Designing a minibinder against a Halioxenophilus HTH-type transcriptional regulator

The most distinctive residue of this site was a tryptophan, set just after a proline on a largely helical surface rich in leucine and phenylalanine. It belonged to an HTH-type transcriptional regulator from Halioxenophilus, possibly represented here by just one domain. All structures and binding effects below were computed, and none was measured.

Target: MSNDNLNEAEMQFVNAFSALLAPWGLAPATGKVLGFLFLKQKPVSVDEIAGALKMSRVGAWNSAKGLEAFGHIRSTTLSGTKKVLYSPSSDYSAVLVQQAQLIGSVGNLLRNCAENIAEDSEAMDALSKRAHVYTALCHSMITKLEELMAEVSKG

Starting binder, 87 residues: MDSDEKRERLARYSKILPKIYRLIKRAFGETVEDIEEIIREAGADDGGGDDDDDDDDLDADLPEVPPLVKDFFLTLLLIYFQARFAR

Computed backbone of the complex, before any changes:
């Protein structure tokens, strides 16, 4: 029987992890699930999450699905079963590139609207300015990603 | 993993967590400043306000930005955590 209970230090870590992520838009329960998965570093089921964090199975499932939808965790199915296991992503860089590219795509859409849909020069100018902001944001995000990945690679 | 190794790993994570957070929060703030300057240069709504209240307070609210931007920097936090947790 595996030990699913968290000791005091582990719970303090999970709570601190969750508190640091709240300003970034994660609900407290969702932040705790993410912190638990980082602490475990092994694939775990919804039942294990619920048991360790003392939350309902539905609550753990909702938090895990939300994290998975944004690419913050991944799921796999245990071979030969229908059991779903969750773990931290092994490669967040693909997720980051996709997120930055989405911002760039919004910029491209706005630019296309300025050129092809805008009814007058005021509308065209407003759309073009917004498109420029999104394009610049995409560039800045990619630059920050490249800088931070270089730091991680150095060790 | 025995309980001593588990405890030492947890202590390391707890010490590293705020340092990584401050690094990512600074990168986020720099990105926001870049975008605000681009908006100002475009001639949009430049009130000339002075927002000189930055610090390293971990509990301070973040500037208002599109949710996807916050999600991007949250994901950068996760990259750094995972890289450090693997060591």
């Amino acid at each position: 029987m595996s030990n699913d209970n968290l000791n005091e230090a582990e719970m303090q870590f999970v709570n601190a992890f969750s508190a640091l992520l709240a300003p970034w838009g994660l609900a407290p329960a969702t932040g705790k699930v993410l912190g638990f998965l980082f602490l475990k570093q092994k694939p775990v089921s919804v039942d294990e999450i619920a048991g360790a964090l003392k939350m309902s199975r539905v609550g753990a499932w909702n938090s895990a699905k939300g994290l998975e939808a944004f690419g913050h965790i991944r799921s796999t199915t245990l071979s030969g079963t229908k059991k779903v296991l969750y773990s931290p992503s092994s490669d967040y860089s693909a997720v980051l590139v996709q997120q930055a590219q989405l911002i760039g795509s919004v910029g491209n859409l706005l630019r296309n609207c300025a050129e092809n849909i805008a009814e007058d020069s005021e509308a065209m100018d407003a759309l073009s300015k917004r498109a420029h902001v999104y394009t610049a944001l995409c560039h800045s995000m990619i630059t920050k990603l490249e800088e931070l990945m270089a730091e991680v690679s150095k060790g | 993993m025995d309980s001593d190794e588990k405890r030492e790993r947890l202590a390391r994570y707890s010490k590293i967590l705020p340092k990584i957070y401050r690094l990512i929060k600074r990168a986020f703030g720099e990105t926001v400043e870049d975008i605000e300057e681009i908006i100002r240069e475009a001639g949009a709504d430049d009130g000339g306000g002075d927002d000189d209240d930055d610090d390293d307070d971990l509990d301070a609210d973040l500037p208002e930005v599109p949710p996807l931007v916050k999600d991007f920097f949250l994901t950068l936090l996760l990259i750094y955590f995972q890289a450090r947790f693997a060591r």

Swaps were always in the binder, and three-letter residues are the target's unless marked otherwise. The parent means the best design up to that point. The first parent had no reliably modelled binding mode.

Predicted binding after E30R, L62N and D71E was worse than the parent's. These swaps, in helix 1, a loop and helix 3 respectively, left the binding mode unresolved, so no contacts could explain the drop.

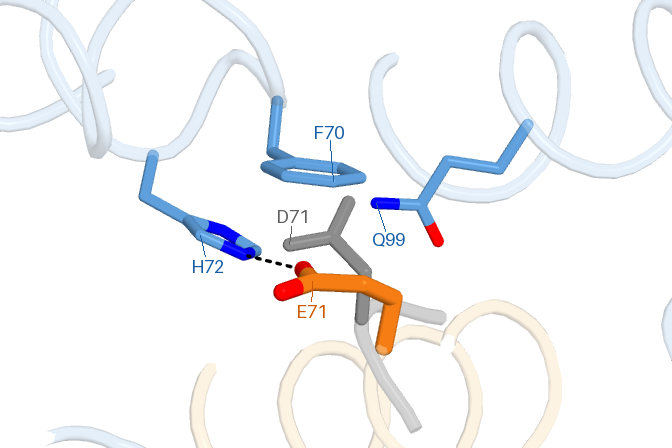
D71E near target Phe70, His72 and Gln99, with the old side chain gray, the new one orange and target residues blue. Here and below, any dashes link polar atoms that lie close in one sampled model; a bond that most other predictions lack is treated as absent in the text.

A42L, D71R and F72Y produced tighter predicted binding, and this mutant became the parent. A defined complex appeared, with binder Leu42 against Lys129 and His132 and binder Arg71 against Phe70. The new tyrosine lay among Leu96, Ala100 and Met141 and hydrogen-bonded to the Met141 backbone. Any of the three could have contributed.

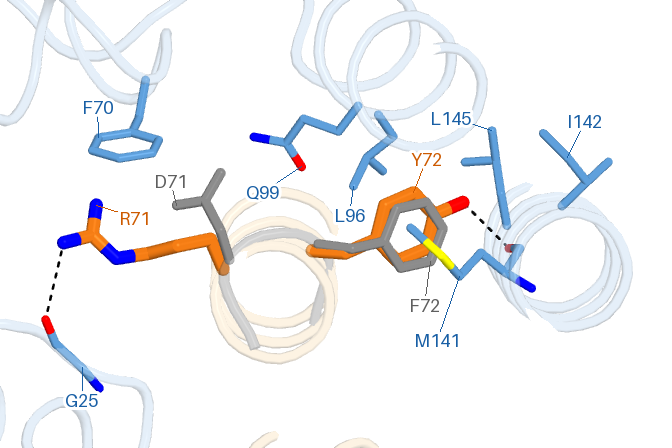
F72Y and D71R with target Phe70, Leu96 and Met141.

E30L with L42M sharply lowered predicted affinity, and the model no longer settled on a placement. Binder Glu30 had formed a salt bridge with Lys144, which leucine cannot do, though the swap at 42 could also have mattered.

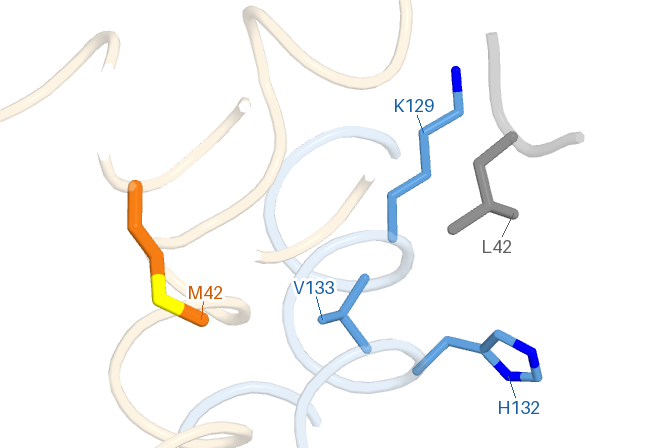
L42M laid onto the parent's pose, with target Lys129, His132 and Val133.

The L78E mutant's computed affinity was about the same as the parent's. This helix 3 position still touched Leu34, Phe38, His72 and Tyr92, and a new hydrogen bond to His72 may have offset the cost of a charge in greasy surroundings. The swap was not kept.

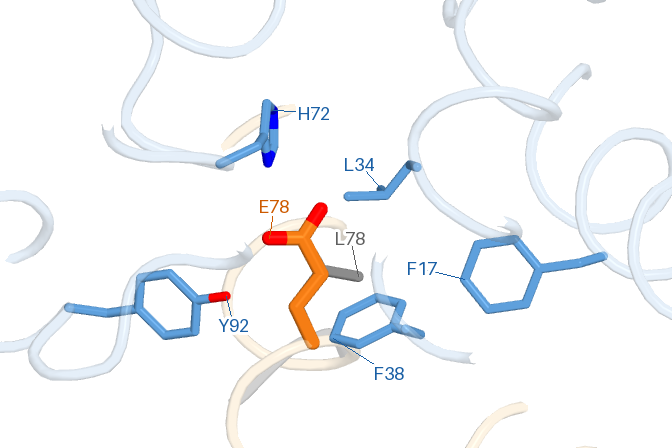
L78E among target Leu34, Phe38, His72 and Tyr92.

L17V, Y72W and F85N left predicted binding essentially unaltered and were set aside. Valine held Leu20 but lost Phe13 and Phe17. Tryptophan reached Leu145 and moved its hydrogen bond to the Leu96 backbone, while asparagine bonded to Gln41. Gains and losses may have cancelled.

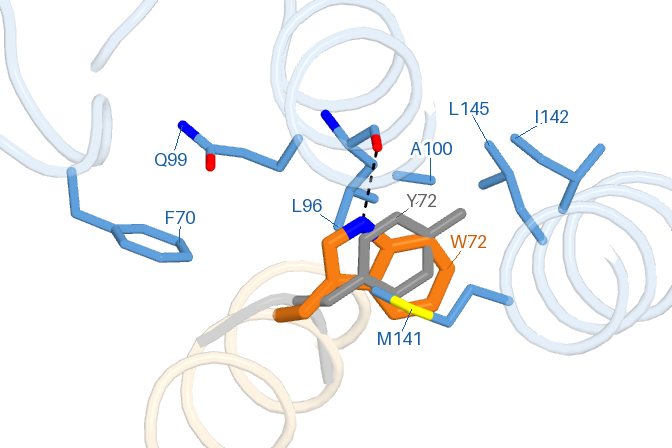
Y72W with target Leu96, Ala100, Met141 and Leu145.

Modelled binding after Y13K, L42H and L76W was worse than the parent's, with no dependable complex. Lysine replaced a ring lying against Phe13 and Leu39, and histidine made position 42 more polar. Tryptophan may have been too bulky for the space between Leu96, Leu145 and Leu148.

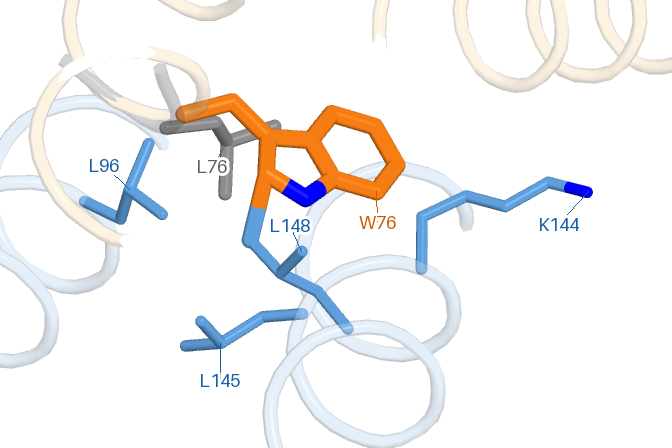
L76W beside target Leu96, Leu145 and Leu148.

K25R alone produced tighter predicted binding and was kept. Both side chains only grazed Trp24, so local contacts did not explain the gain. Elsewhere, binder Leu62 came against Pro23 and Trp24, and binder Thr31 against Ser140.

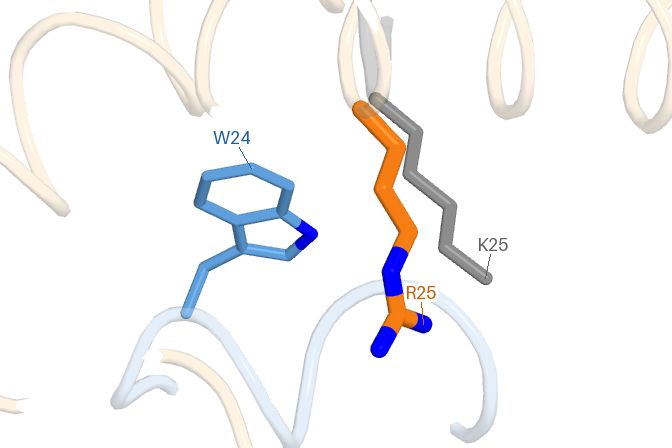
K25R beside target Trp24.

G43Y with L76A raised predicted affinity, giving the next parent. Tyrosine rested against Lys129, which glycine had hardly reached, while alanine retained only Leu145. The smaller side chain may have let the helices settle differently: binder Arg26 gained a salt bridge with Glu151, while the one from binder Glu30 to Lys144 disappeared.

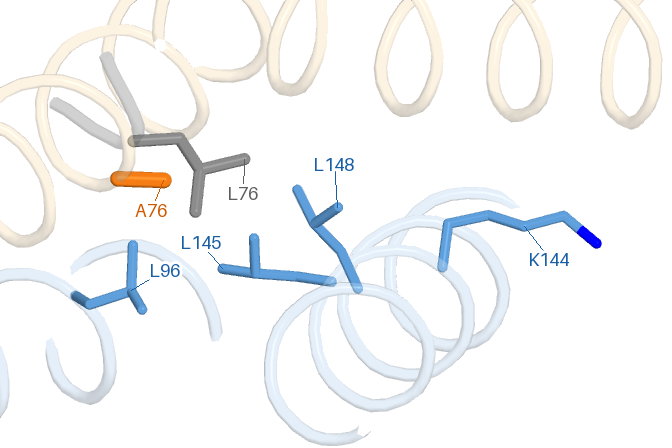
L76A with target Leu96, Leu145 and Leu148.

The mutant with V69F and F81Q had far lower computed affinity, and its placement became uncertain. Valine had fitted against Leu137 and Met141, where a ring might crowd. Binder Phe81 had sat among Phe13, Phe17 and Phe38, an aromatic cluster that polar glutamine would probably fill poorly.

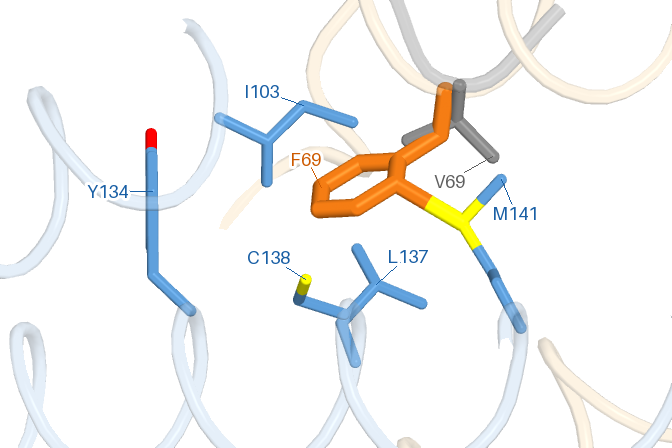
V69F near target Tyr134, Leu137 and Met141.

L17N, Y21Q and L42M gave weaker predicted binding. Asparagine lost hold of Phe17 and Leu20, and glutamine lost Trp24. Methionine preserved the leucine's contacts and added Val133, so the two polar swaps on a hydrophobic face seemed the likelier culprits.

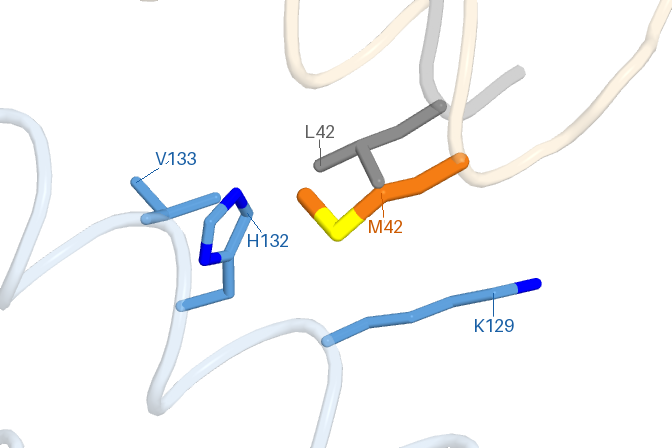
L42M with target Lys129, His132 and Val133.

Predicted binding after I24V and I79M was better than the parent's, and both were carried forward. Valine stayed against Trp24. The longer, flexible methionine kept Tyr92 and Leu96 and added Ser93, while neighbouring binder Tyr80 gained Leu145 and Leu148, suggesting a closer fit along helix 3.

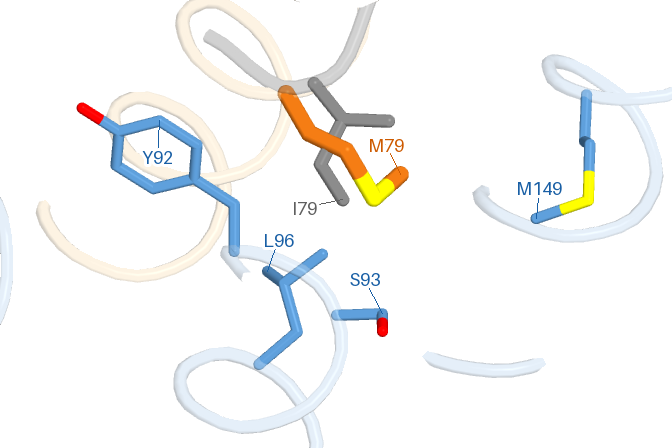
I79M with target Tyr92, Ser93 and Leu96.

D34Q produced roughly equivalent modelled binding and was not kept. This helix 1 position retained its hydrogen bond to Ser140 but gave up a salt bridge with Lys144, so that charge pair apparently contributed little.

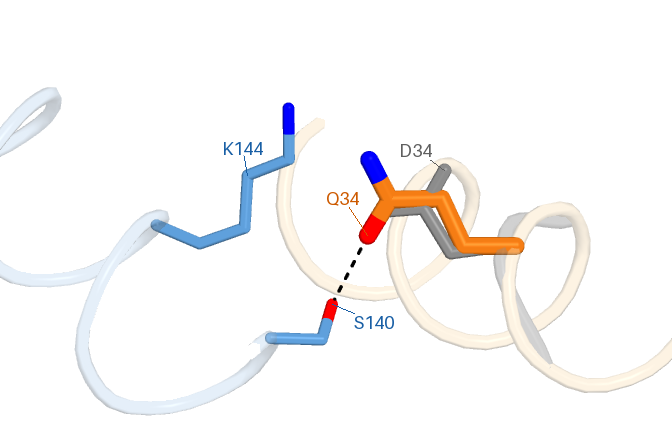
D34Q beside target Ser140 and Lys144.

L10M, I35Y and L78Q lowered predicted affinity despite new contacts. Methionine added Leu39, tyrosine traded Ala136 for Val133, and glutamine hydrogen-bonded to His72 and Tyr92. The salt bridge to Glu151 was lost. Since position 78 had tolerated glutamate, polarity there was not an obvious explanation, and the cause stayed unclear.

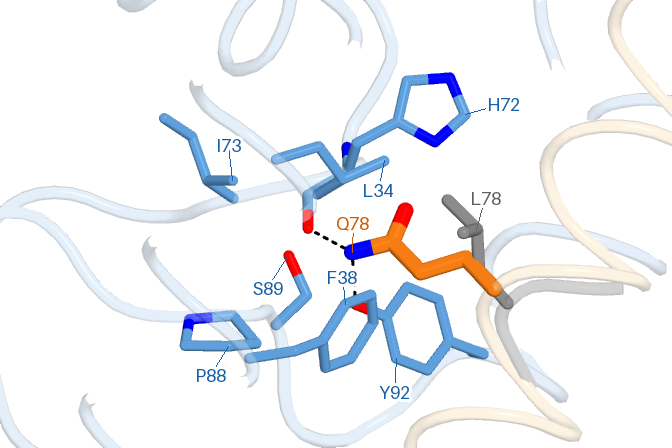
L78Q with target Phe38, His72 and Tyr92.

The mutant with Y72I and F81K had far lower computed affinity and no trustworthy docked arrangement. Isoleucine removed the ring lying against Leu96, Met141 and Leu145, and lysine put a charge where the phenylalanine cluster had met an aromatic partner. Both mutants that altered position 81 fared very badly, though neither isolated it.

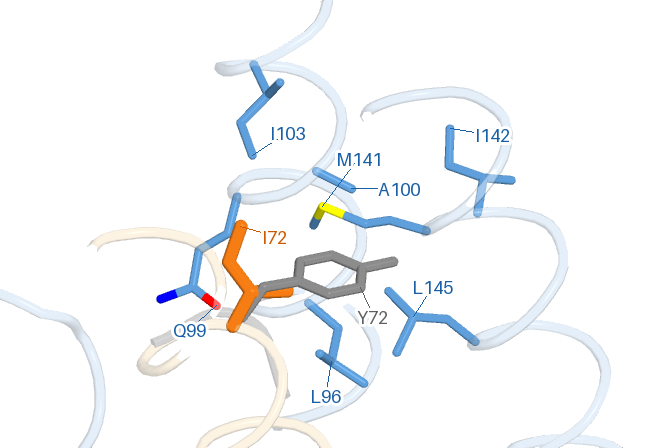
Y72I with target Leu96, Met141 and Leu145.

L17M, T31V and D34E gave tighter predicted binding and made the new parent. Methionine added Phe13 to Phe17 and Leu20. Valine sat against Ser140, Met141 and Lys144, which threonine had only brushed, and glutamate kept the Ser140 hydrogen bond without the salt bridge. Fuller nonpolar contact plausibly helped.

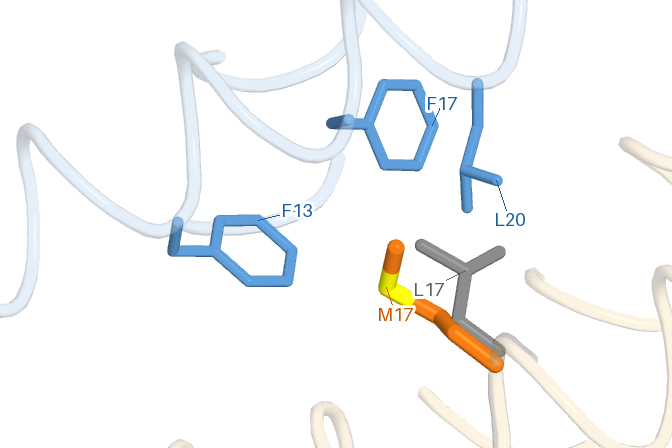
L17M with target Phe13, Phe17 and Leu20.

Predicted binding after F28A, V69A and Q82K was on par with the parent's, which stayed in place. The alanines still reached Trp24 and Leu137 respectively, although position 69 lost Met141. Lysine gave up Gln41, Phe38 and Pro88 but bonded to the loop backbone at Ser89 and Ser90, perhaps compensating.

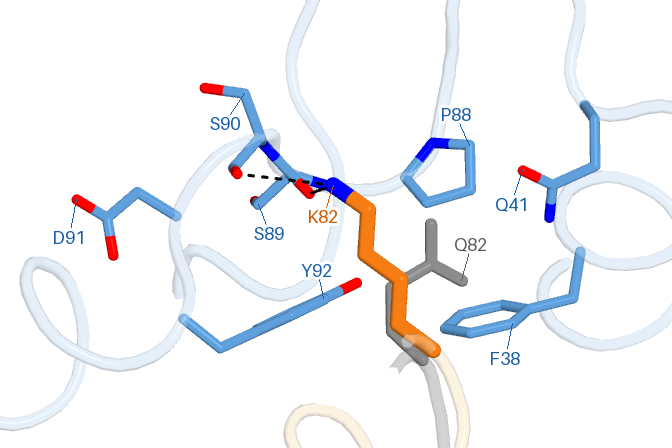
Q82K with target Gln41, Ser89, Ser90 and Tyr92.

K6Y, S14I and F85M produced tighter predicted binding and were kept. Tyrosine lay against Glu10 and hydrogen-bonded to it, where lysine had made little contact. Isoleucine filled in against Gln12, Phe13 and Ala16, where serine had had no steady partner. Methionine held Phe38 but lost Phe13, so the helix 1 swaps looked the likelier source of the gain.

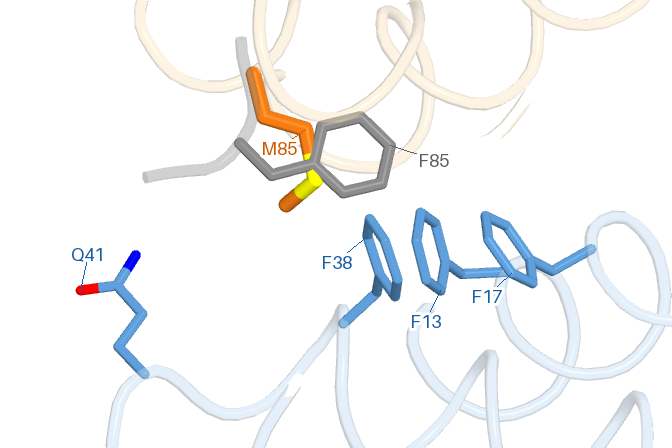
F85M with target Phe13, Phe17 and Phe38.

That mutant was the best overall, with a confidently modelled interface and far better predicted binding than the start.

Final binder: MDSDEYRERLARYIKIMPKIYRLVRRAFGEVVEEIEEIIRELYADDGGGDDDDDDDDLDADLPEVPPLVKRYFLTALLMYFQARMAR

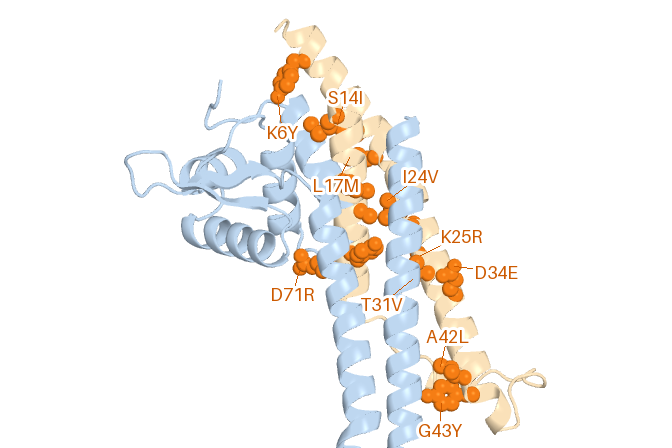
The final complex, with the target pale blue, the binder pale orange and side chains that differ from the start as orange spheres.

Overall, the predictions favored broad hydrophobic coverage by binder helices 1 and 3. The patch around Phe13, Phe17, Leu20 and Phe38 suited isoleucine at binder position 14, methionine at 17 and phenylalanine at 81. Trp24 was surrounded by binder Tyr21, Val24, Phe73, Leu74 and Leu77. Around Tyr92, Leu96 and Met141, the preference was for a large aromatic with a hydrogen-bond donor at 72, a small residue at 76 and methionine at 79. Binder Leu42 and Tyr43 covered Lys129.

Polar contacts such as those from position 6 to Glu10 and 34 to Ser140 fitted the favored designs, but extra hydrogen bonds guaranteed nothing, and the salt bridge from 34 seemed dispensable. The predictions argued against bulky rings at 69 and 76, polar side chains at 17, 21 and 81, and removing the ring at 72. Those warnings all came from combined swaps, so each remains an inference.